Student: The site on this target, the twitching motility protein PilI from Phormidesmis, features a tryptophan on a strand, with other hydrophobic residues and a proline-bearing loop nearby.

The target sequence is: MGEAYLKFQLASRVPAVFAAKSVEEATILPTSQVTAIPNMPPCMLGLVNRRNRVIWMAHLVRLLGMPVPDRPTQQYSMVIVKAGSSLGLMVDSIDGIIHLGADDLQPPPPQVNPILVPYLRGCATQDNQILLVLDAEAILQSSVFQS

The starting minibinder is: MSEKMEKIKDVLEKYQNPEKIISLREFAYSIAEIFGVDDKTADKILKEAKKYYKGPDADKEIATIIAAFLENGGKVDKSIFRKYKFKPYYKKKR

Structure prediction before any mutation:
């Protein structure tokens, strides 16, 4: 039995995972619960108050530099990751827990957009799809937060 | 995270704490300091924002209005209320 991962859709038909030990929470919340803050990096959606704790929330696809198909929504799917500090990440949808062993992780194949590589622990294959194994620490330390 | 982002997060957490660790006025001055805006301008923004929100969520909406005016360089411009879909208070006409 391998290590537990939270699987989600980064975008339509783009599956990704975080190691479950890096995930603090996965939930759905109304878009109105996010307080937009001006003059922040473009990927930032704002601040969310969760049980008297305030966390930053970012649009994960935009943070990663991927193209974003815009659709109006009234709800966010959010994955909160922690590596030192906490960060809420908007995703397309949350799938659930899967297990991956060390043998399941491979280096990113050439088909994977190189812009993603700094944020990956690796890739896996599930149901003939490339599964992106994201690195929560790399995301939290992204240079996009420094501008 | 930048130092600025952490400071904003910490101040909002204190303001939104149910035990009222800081007041709306203290919140406004703290946010103004983070954005480099003097207290006189912060007072003007706070007074203007209070004209528009009287409802049960007023404290949260006023905090968002303060941040929006600070993004606009401290300039009080009523178009910001339309951008953030804020609802001004007014009396009904007879």
């Amino acid at each position: 039995m391998g290590e537990a991962y939270l699987k989600f859709q980064l975008a339509s038909r783009v599956p990704a995972v975080f190691a479950a030990k890096s995930v603090e929470e996965a939930t759905i919340l109304p878009t109105s619960q996010v307080t937009a803050i001006p003059n922040m990096p473009p990927c930032m959606l704002g601040l969310v108050n969760r049980r008297n704790r305030v966390i930053w929330m970012a649009h994960l696809v935009r943070l990663l530099g991927m193209p974003v198909p815009d659709r109006p929504t009234q709800q966010y799917s959010m994955v909160i990751v922690k590596a030192g500090s906490s960060l809420g990440l908007m995703v397309d949808s949350i799938d659930g827990i899967i297990h991956l062993g060390a043998d399941d992780l491979q280096p990113p194949p050439p088909q994977v957009n190189p812009i993603l590589v700094p944020y990956l622990r690796g890739c896996a294959t599930q149901d003939n799809q490339i599964l992106l194994v994201l690195d929560a620490e790399a995301i939290l330390q992204s240079s996009v937060f420094q501008s | 995270m930048s130092e600025k982002m952490e400071k904003i997060k910490d101040v909002l957490e204190k303001y939104q704490n149910p035990e009222k660790i800081i007041s709306l006025r203290e919140f406004a001055y703290s946010i103004a300091e983070i954005f480099g805006v003097d207290d006189k301008t912060a007072d003007k923004i706070l007074k203007e924002a209070k004209k528009y929100y009287k409802g049960p969520d007023a404290d949260k909406e006023i905090a968002t209005i303060i941040a929006a005016f600070l993004e606009n360089g401290g300039k009080v411009d009523k178009s910001i209320f339309r951008k953030y879909k804020f609802k001004p208070y007014y009396k009904k006409k007879r």

How should I read the outcomes?

Tutor: Every structure and verdict reflects how a computer model sees the interface, and none is a laboratory measurement. Each variant mutates the running best binder and is compared with it.

Student: Take L12N/F35D. The binder's Leu12, in helix 1, rests on target Leu47, while Phe35, in helix 2, has no lasting target contact.

Tutor: That is a predicted loss, with no reliable binding pose. Asparagine probably makes a poor partner for leucine, though a charge replacing Phe35 could also disturb the binder's fold.

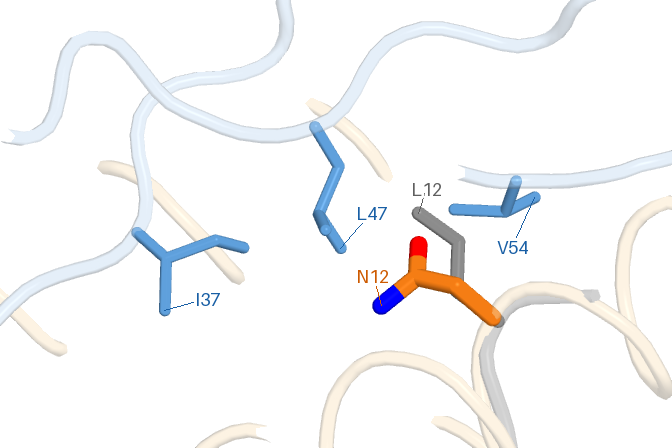
L12N near target Ile37, Leu47 and Val54, with the old side chain gray, the new one orange and the target's residues blue. Throughout, dashed lines are the polar contacts of just the one model drawn; the discussion ignores those that don't recur across predictions.

Student: And L12K/E71I? Leu12 again leaves target Leu47, and Glu71, in helix 4, only grazes target Pro38 and Asn39.

Tutor: The predicted loss is large, and the binder's placement becomes uncertain. Lysine may put a charge against a hydrophobic surface, but isoleucine could share the blame.

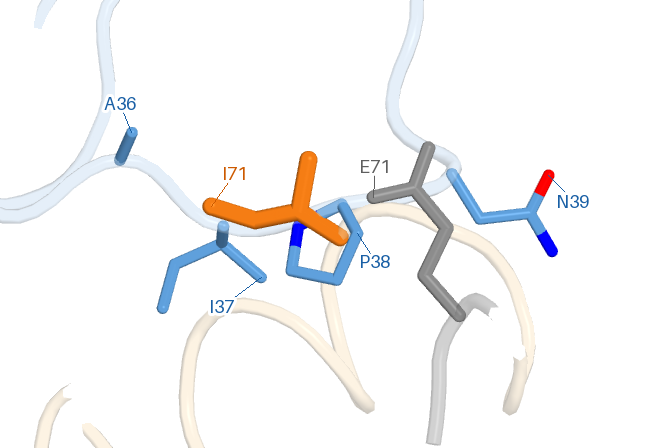
E71I overlaid on the earlier pose, near target Ile37, Pro38 and Asn39.

Student: M5Q/I8F changes two helix 1 residues that lie against target Trp56. Met5 also touches target Met44 and makes a backbone hydrogen bond with Trp56.

Tutor: This brings a large predicted loss and no trustworthy pose. Glutamine is more polar than methionine and phenylalanine bulkier than isoleucine, so either might spoil the fit around the tryptophan.

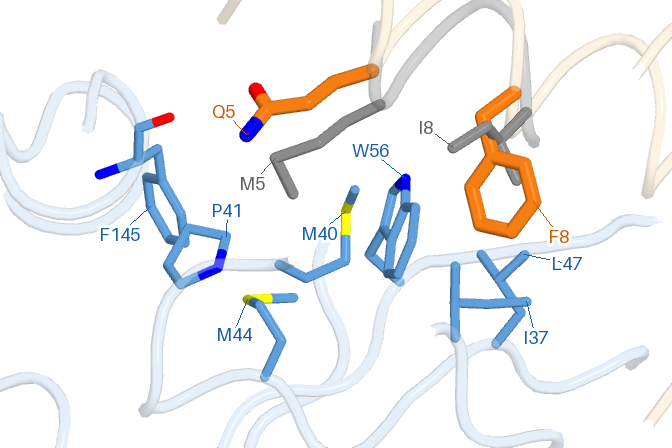
M5Q/I8F overlaid on the earlier pose, around target Met44, Leu47 and Trp56.

Student: What about Q16E/A67V? Gln16, in helix 1, hydrogen-bonds to target Asn49, and Ala67, in helix 4, sits on target Pro38.

Tutor: The prediction is essentially unchanged, so the starting design stays. Glu16 keeps the bond, as either side chain can accept one from asparagine, and Val67 contacts target Ile37 instead.

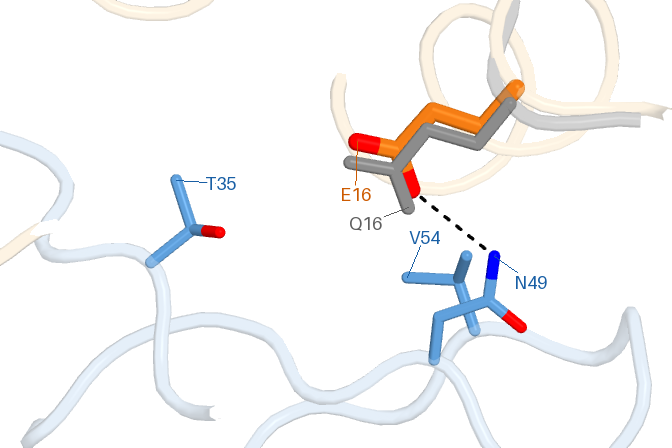
Q16E beside target Thr35, Asn49 and Val54.

Student: In M1R/S2V/E71Y, the terminal Met1 lies against target Trp56, Leu87 and Phe145. Ser2 just brushes Phe145, and Glu71 the target's Pro38 and Asn39.

Tutor: A predicted loss follows, without a dependable pose. Arginine's charge seems ill suited to that hydrophobic cluster, although the three mutations cannot be separated.

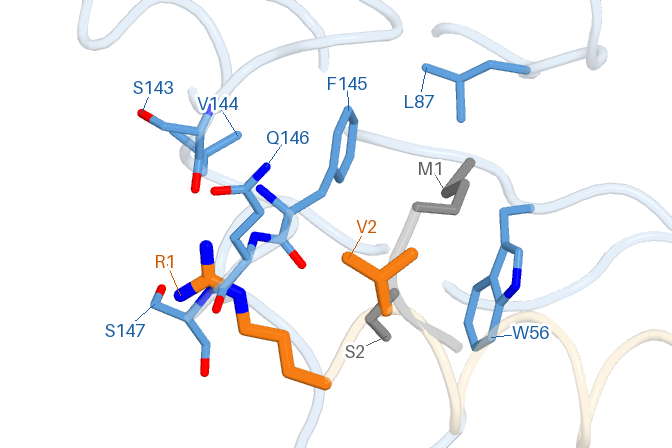
M1R/S2V overlaid on the earlier pose, near target Trp56, Leu87 and Phe145.

Student: How does E6L/S23D fare? Glu6, in helix 1, hardly reaches target Trp56, and the loop residue Ser23 makes no consistent contact.

Tutor: It comes out as a predicted loss, with the pose unresolved. Such sparse contacts do not explain why.

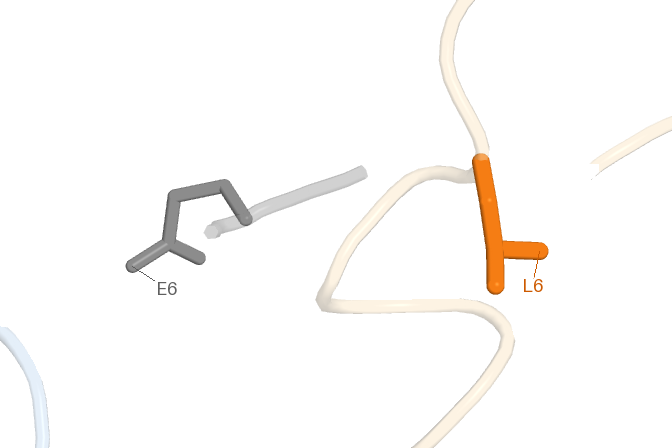
E6L overlaid on the earlier pose, with no target residue close enough to draw.

Student: K4I/E71D alters Lys4, in helix 1, which skims target Met40, and Glu71, at the fringe of target Pro38 and Asn39.

Tutor: The result is a predicted loss, and no pose is convincing. Aspartate keeps the charge but shortens the reach, which might matter, as might removing the lysine.

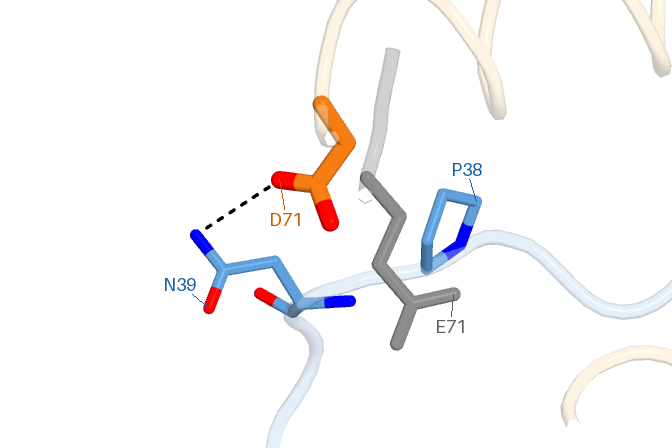
E71D beside target Pro38 and Asn39.

Student: Consider M5W/P18S. Met5 lies against target Met44 and Trp56, and Pro18, in the loop after helix 1, touches target Asn52.

Tutor: Here the predicted loss is large, and the binder finds no clear position. A rigid indole may not fit where flexible methionine does, and losing proline may loosen the loop.

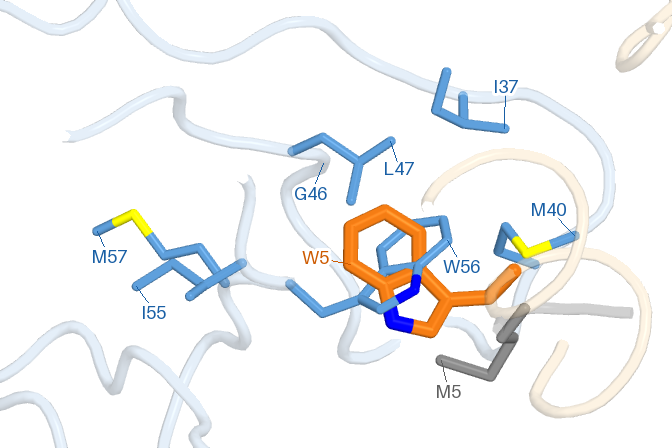
M5W overlaid on the earlier pose, among target Ile37, Met40, Leu47 and Trp56.

Student: What of E6R/L12S, changing Glu6 at the edge of target Trp56 and Leu12 on target Leu47?

Tutor: It gives a large predicted loss, with no credible pose. Serine is probably too small and polar to cover Leu47, though the charge reversal at position 6 may contribute.

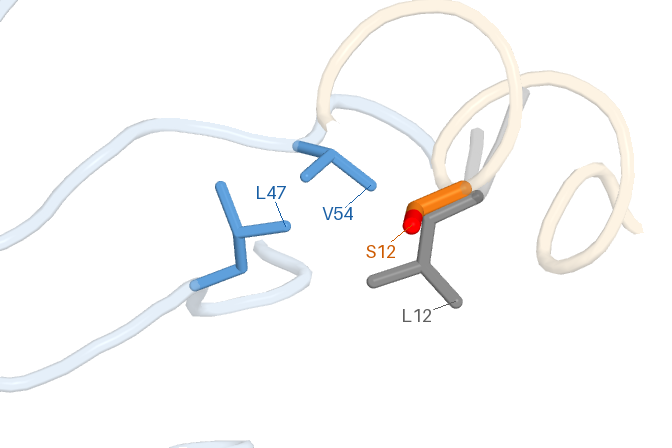
L12S overlaid on the earlier pose, facing target Leu47 and Val54.

Student: E13L/Q16L puts two leucines in helix 1. Glu13 touches target Val54 and hydrogen-bonds to its backbone, while Gln16 bonds to target Asn49.

Tutor: The pair is a predicted loss and leaves the pose in doubt. Leucine side chains can make neither bond, and leaving the Val54 backbone without a partner is a plausible cost.

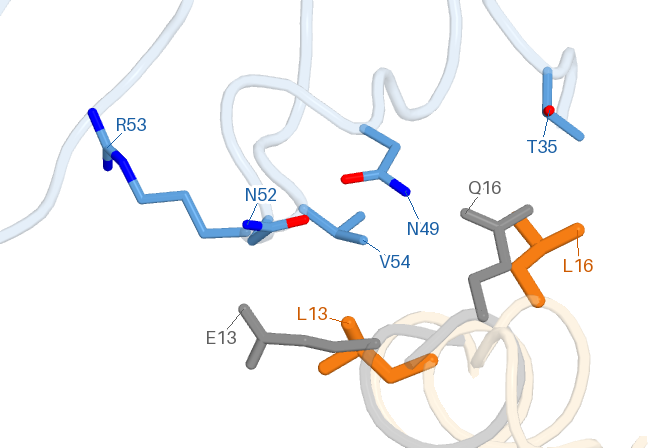
E13L/Q16L near target Asn49, Arg53 and Val54.

Student: L12Y/A67I enlarges both Leu12, on target Leu47, and Ala67, on target Pro38. What happens?

Tutor: This is a predicted gain and becomes the running best. Tyr12 spans target Leu47 and Val54, Ile67 covers Ile37 as well as Pro38, and the binder's Glu13 now meets target Arg53. Broader hydrophobic coverage probably helps, though neither mutation can claim the credit alone.

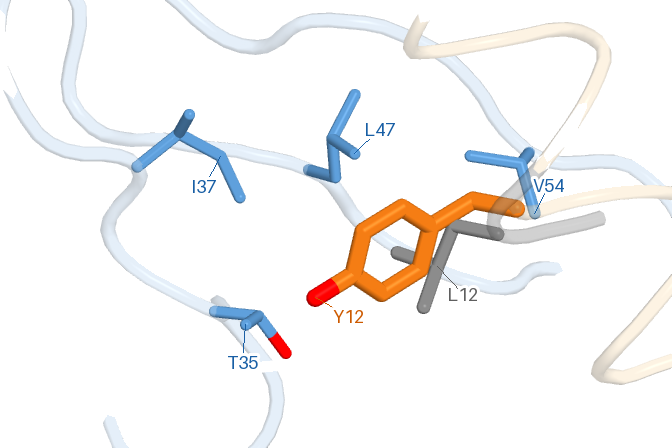
L12Y against target Thr35, Ile37, Leu47 and Val54.

Student: In K20N/R82E, neither the loop's Lys20 nor Arg82, in helix 5, has a regular target contact.

Tutor: There is no appreciable predicted change, and the pair is not kept. Both new residues stay clear of the target, which may be why. On target Pro38, the binder's Ala68 gains a contact as Glu71 loses one.

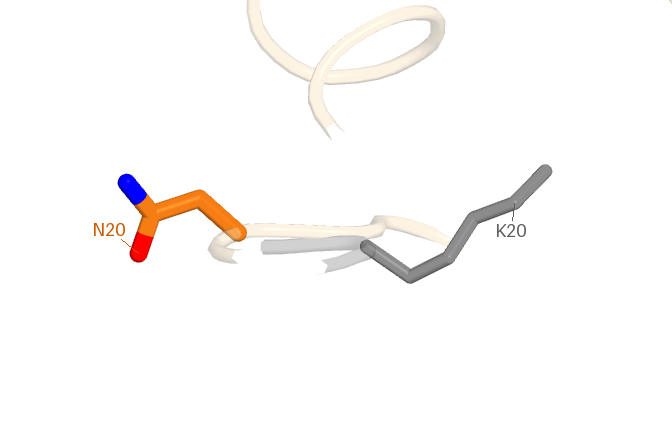
K20N, with no target residue near enough to draw.

Student: Y12H/Y84W swaps aromatic rings. Tyr12 covers target Leu47 and Val54, and Tyr84, in helix 5, touches target Pro38.

Tutor: The prediction stays about level, so both tyrosines remain. His12 retains Leu47 but not Val54, and Trp84 still meets Pro38. Position 12 apparently tolerates a fairly polar ring, perhaps because its flat face still covers the leucine.

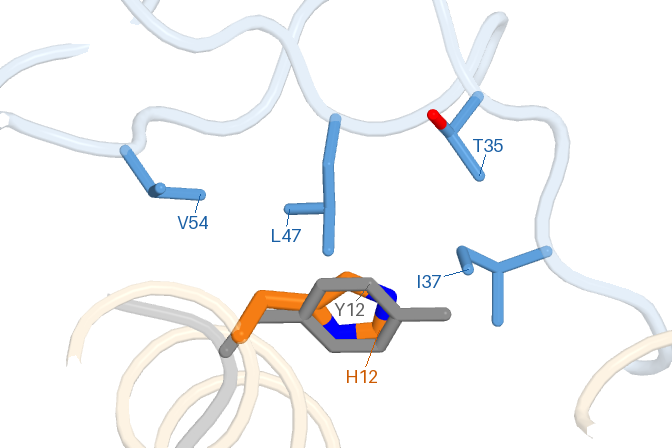
Y12H near target Thr35, Ile37, Leu47 and Val54.

Student: And I8S/E71K? Ile8 rests on target Trp56, while Glu71 in the running best touches target Pro38 and Asn39 and hydrogen-bonds to the latter.

Tutor: That produces a large predicted loss, and no firm pose emerges. Serine gives up hydrophobic bulk and lysine cannot accept a hydrogen bond as glutamate does, so both parts of the interface may suffer.

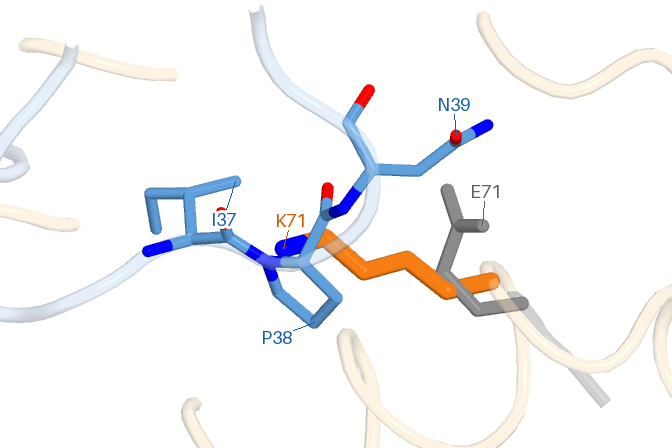
E71K overlaid on the earlier pose, beside target Ile37, Pro38 and Asn39.

Student: For Q16D/S23N/F69V, Gln16 now only grazes target Asn49, and neither Ser23 nor Phe69, in helix 4, holds a target contact.

Tutor: Together they yield a predicted gain, and all three carry forward. Asp16 hydrogen-bonds to Asn49, while Asn23 and Val69 remain off the interface. The binder's Thr64 and Ala68 settle on target Pro38 as Glu71 leaves it, and Pro18 parts from target Asn52. The new bond or a small shift of helix 4 could be responsible.

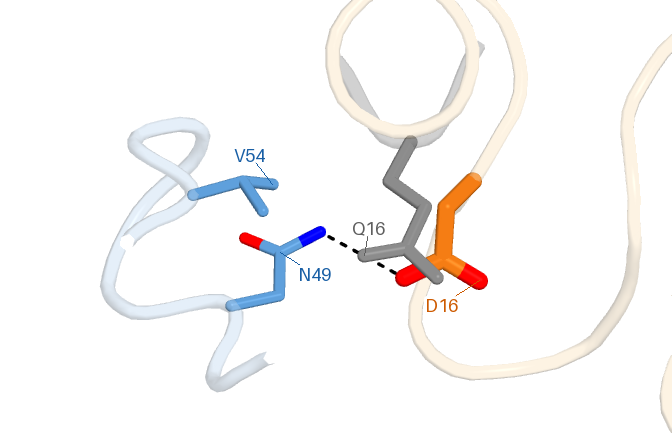
Q16D beside target Asn49 and Val54.

Student: D16Q/K20N returns glutamine to the position where Asp16 bonds to target Asn49, and replaces Lys20, which has no stable contact.

Tutor: The predictions show a gain, making this the running best. Gln16 keeps the bond, and both it and Asn20 lie against Asn49. The binder's Met5 reaches target Met40, Ile8 meets target Ile37, and Tyr12 hydrogen-bonds to target Thr35. Meanwhile Met1 loses target Leu87, and Met5 loses target Phe145 and its backbone bond with Trp56. K20N comes with no change in its earlier pairing, so the benefit may depend on context, perhaps a reseating of helix 1.

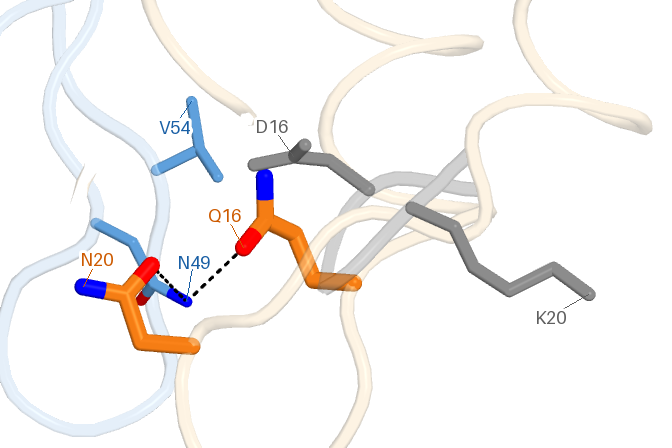
D16Q/K20N near target Asn49 and Val54.

Student: What about Q16A/A63V? Gln16 touches and hydrogen-bonds to target Asn49, and Ala63, in helix 4, scarcely contacts target Thr35.

Tutor: It is a predicted gain, and both mutations are kept. Ala16 has no persistent contact, and Val63 still only brushes Thr35. The binder's Met1 regains target Leu87, while Lys4 meets target Met40 and bonds to the Asn39 backbone. Asn20 leaves Asn49, and the binder's Asp57 leaves target Ser32. The mutated residues' contacts do not explain the gain, although alanine may steady the helix. Evidently the bond from position 16 is dispensable here.

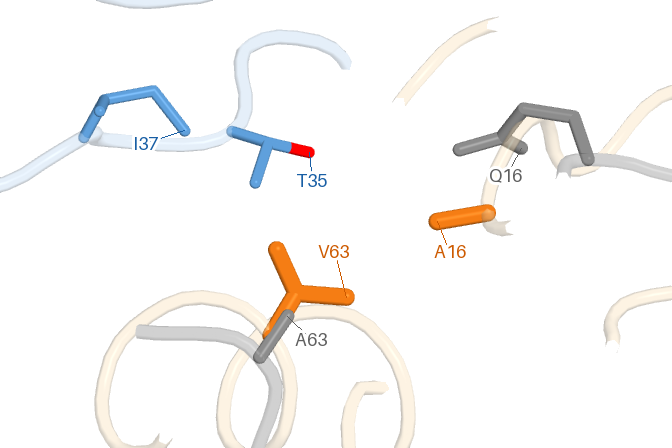
Q16A/A63V near target Thr35 and Ile37, with the old binder overlaid on the new pose.

Student: Which design is best overall?

Tutor: That last one, a large predicted gain over the start, with a confidently modelled interface. It carries L12Y/Q16A/K20N/S23N/A63V/A67I/F69V.

Its sequence is: MSEKMEKIKDVYEKYANPENIINLREFAYSIAEIFGVDDKTADKILKEAKKYYKGPDADKEIVTIIIAVLENGGKVDKSIFRKYKFKPYYKKKR

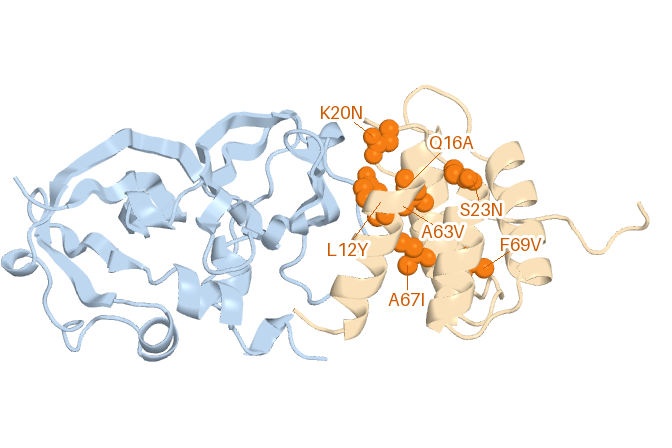
The whole final complex, with the target pale blue, the binder pale orange and side chains that differ from the start as orange spheres.

Student: So what does this target want from a binder?

Tutor: The predictions favor a hydrophobic face along the binder's first helix and terminus. Flexible Met1 and Met5 cover target Trp56 and Phe145, Ile8 meets target Ile37, and the long chain of Lys9 lies across target Leu47, Val54 and Trp56. Position 12 suits leucine or a ring, with tyrosine covering Leu47 and Val54 while bonding to Thr35. From helix 4, Ile67 and Ala68 cover the target's Ile37 and Pro38 patch.

Around that core they favor hydrogen-bonding side chains: Glu13 to the target's Val54 backbone, Glu71 to Asn39, and Lys4, Lys60 and Thr64 to backbone between target Ser32 and Asn39. Position 16 can be small, with the binder's Asn17 bonding to target Asn49 in the final model.

They disfavor arginine at binder position 1, polar or much bulkier residues at 5 and 8, asparagine, serine or lysine at 12, leucine at 13, and replacing Glu71. Because every mutation comes with others, each of those cautions is an inference.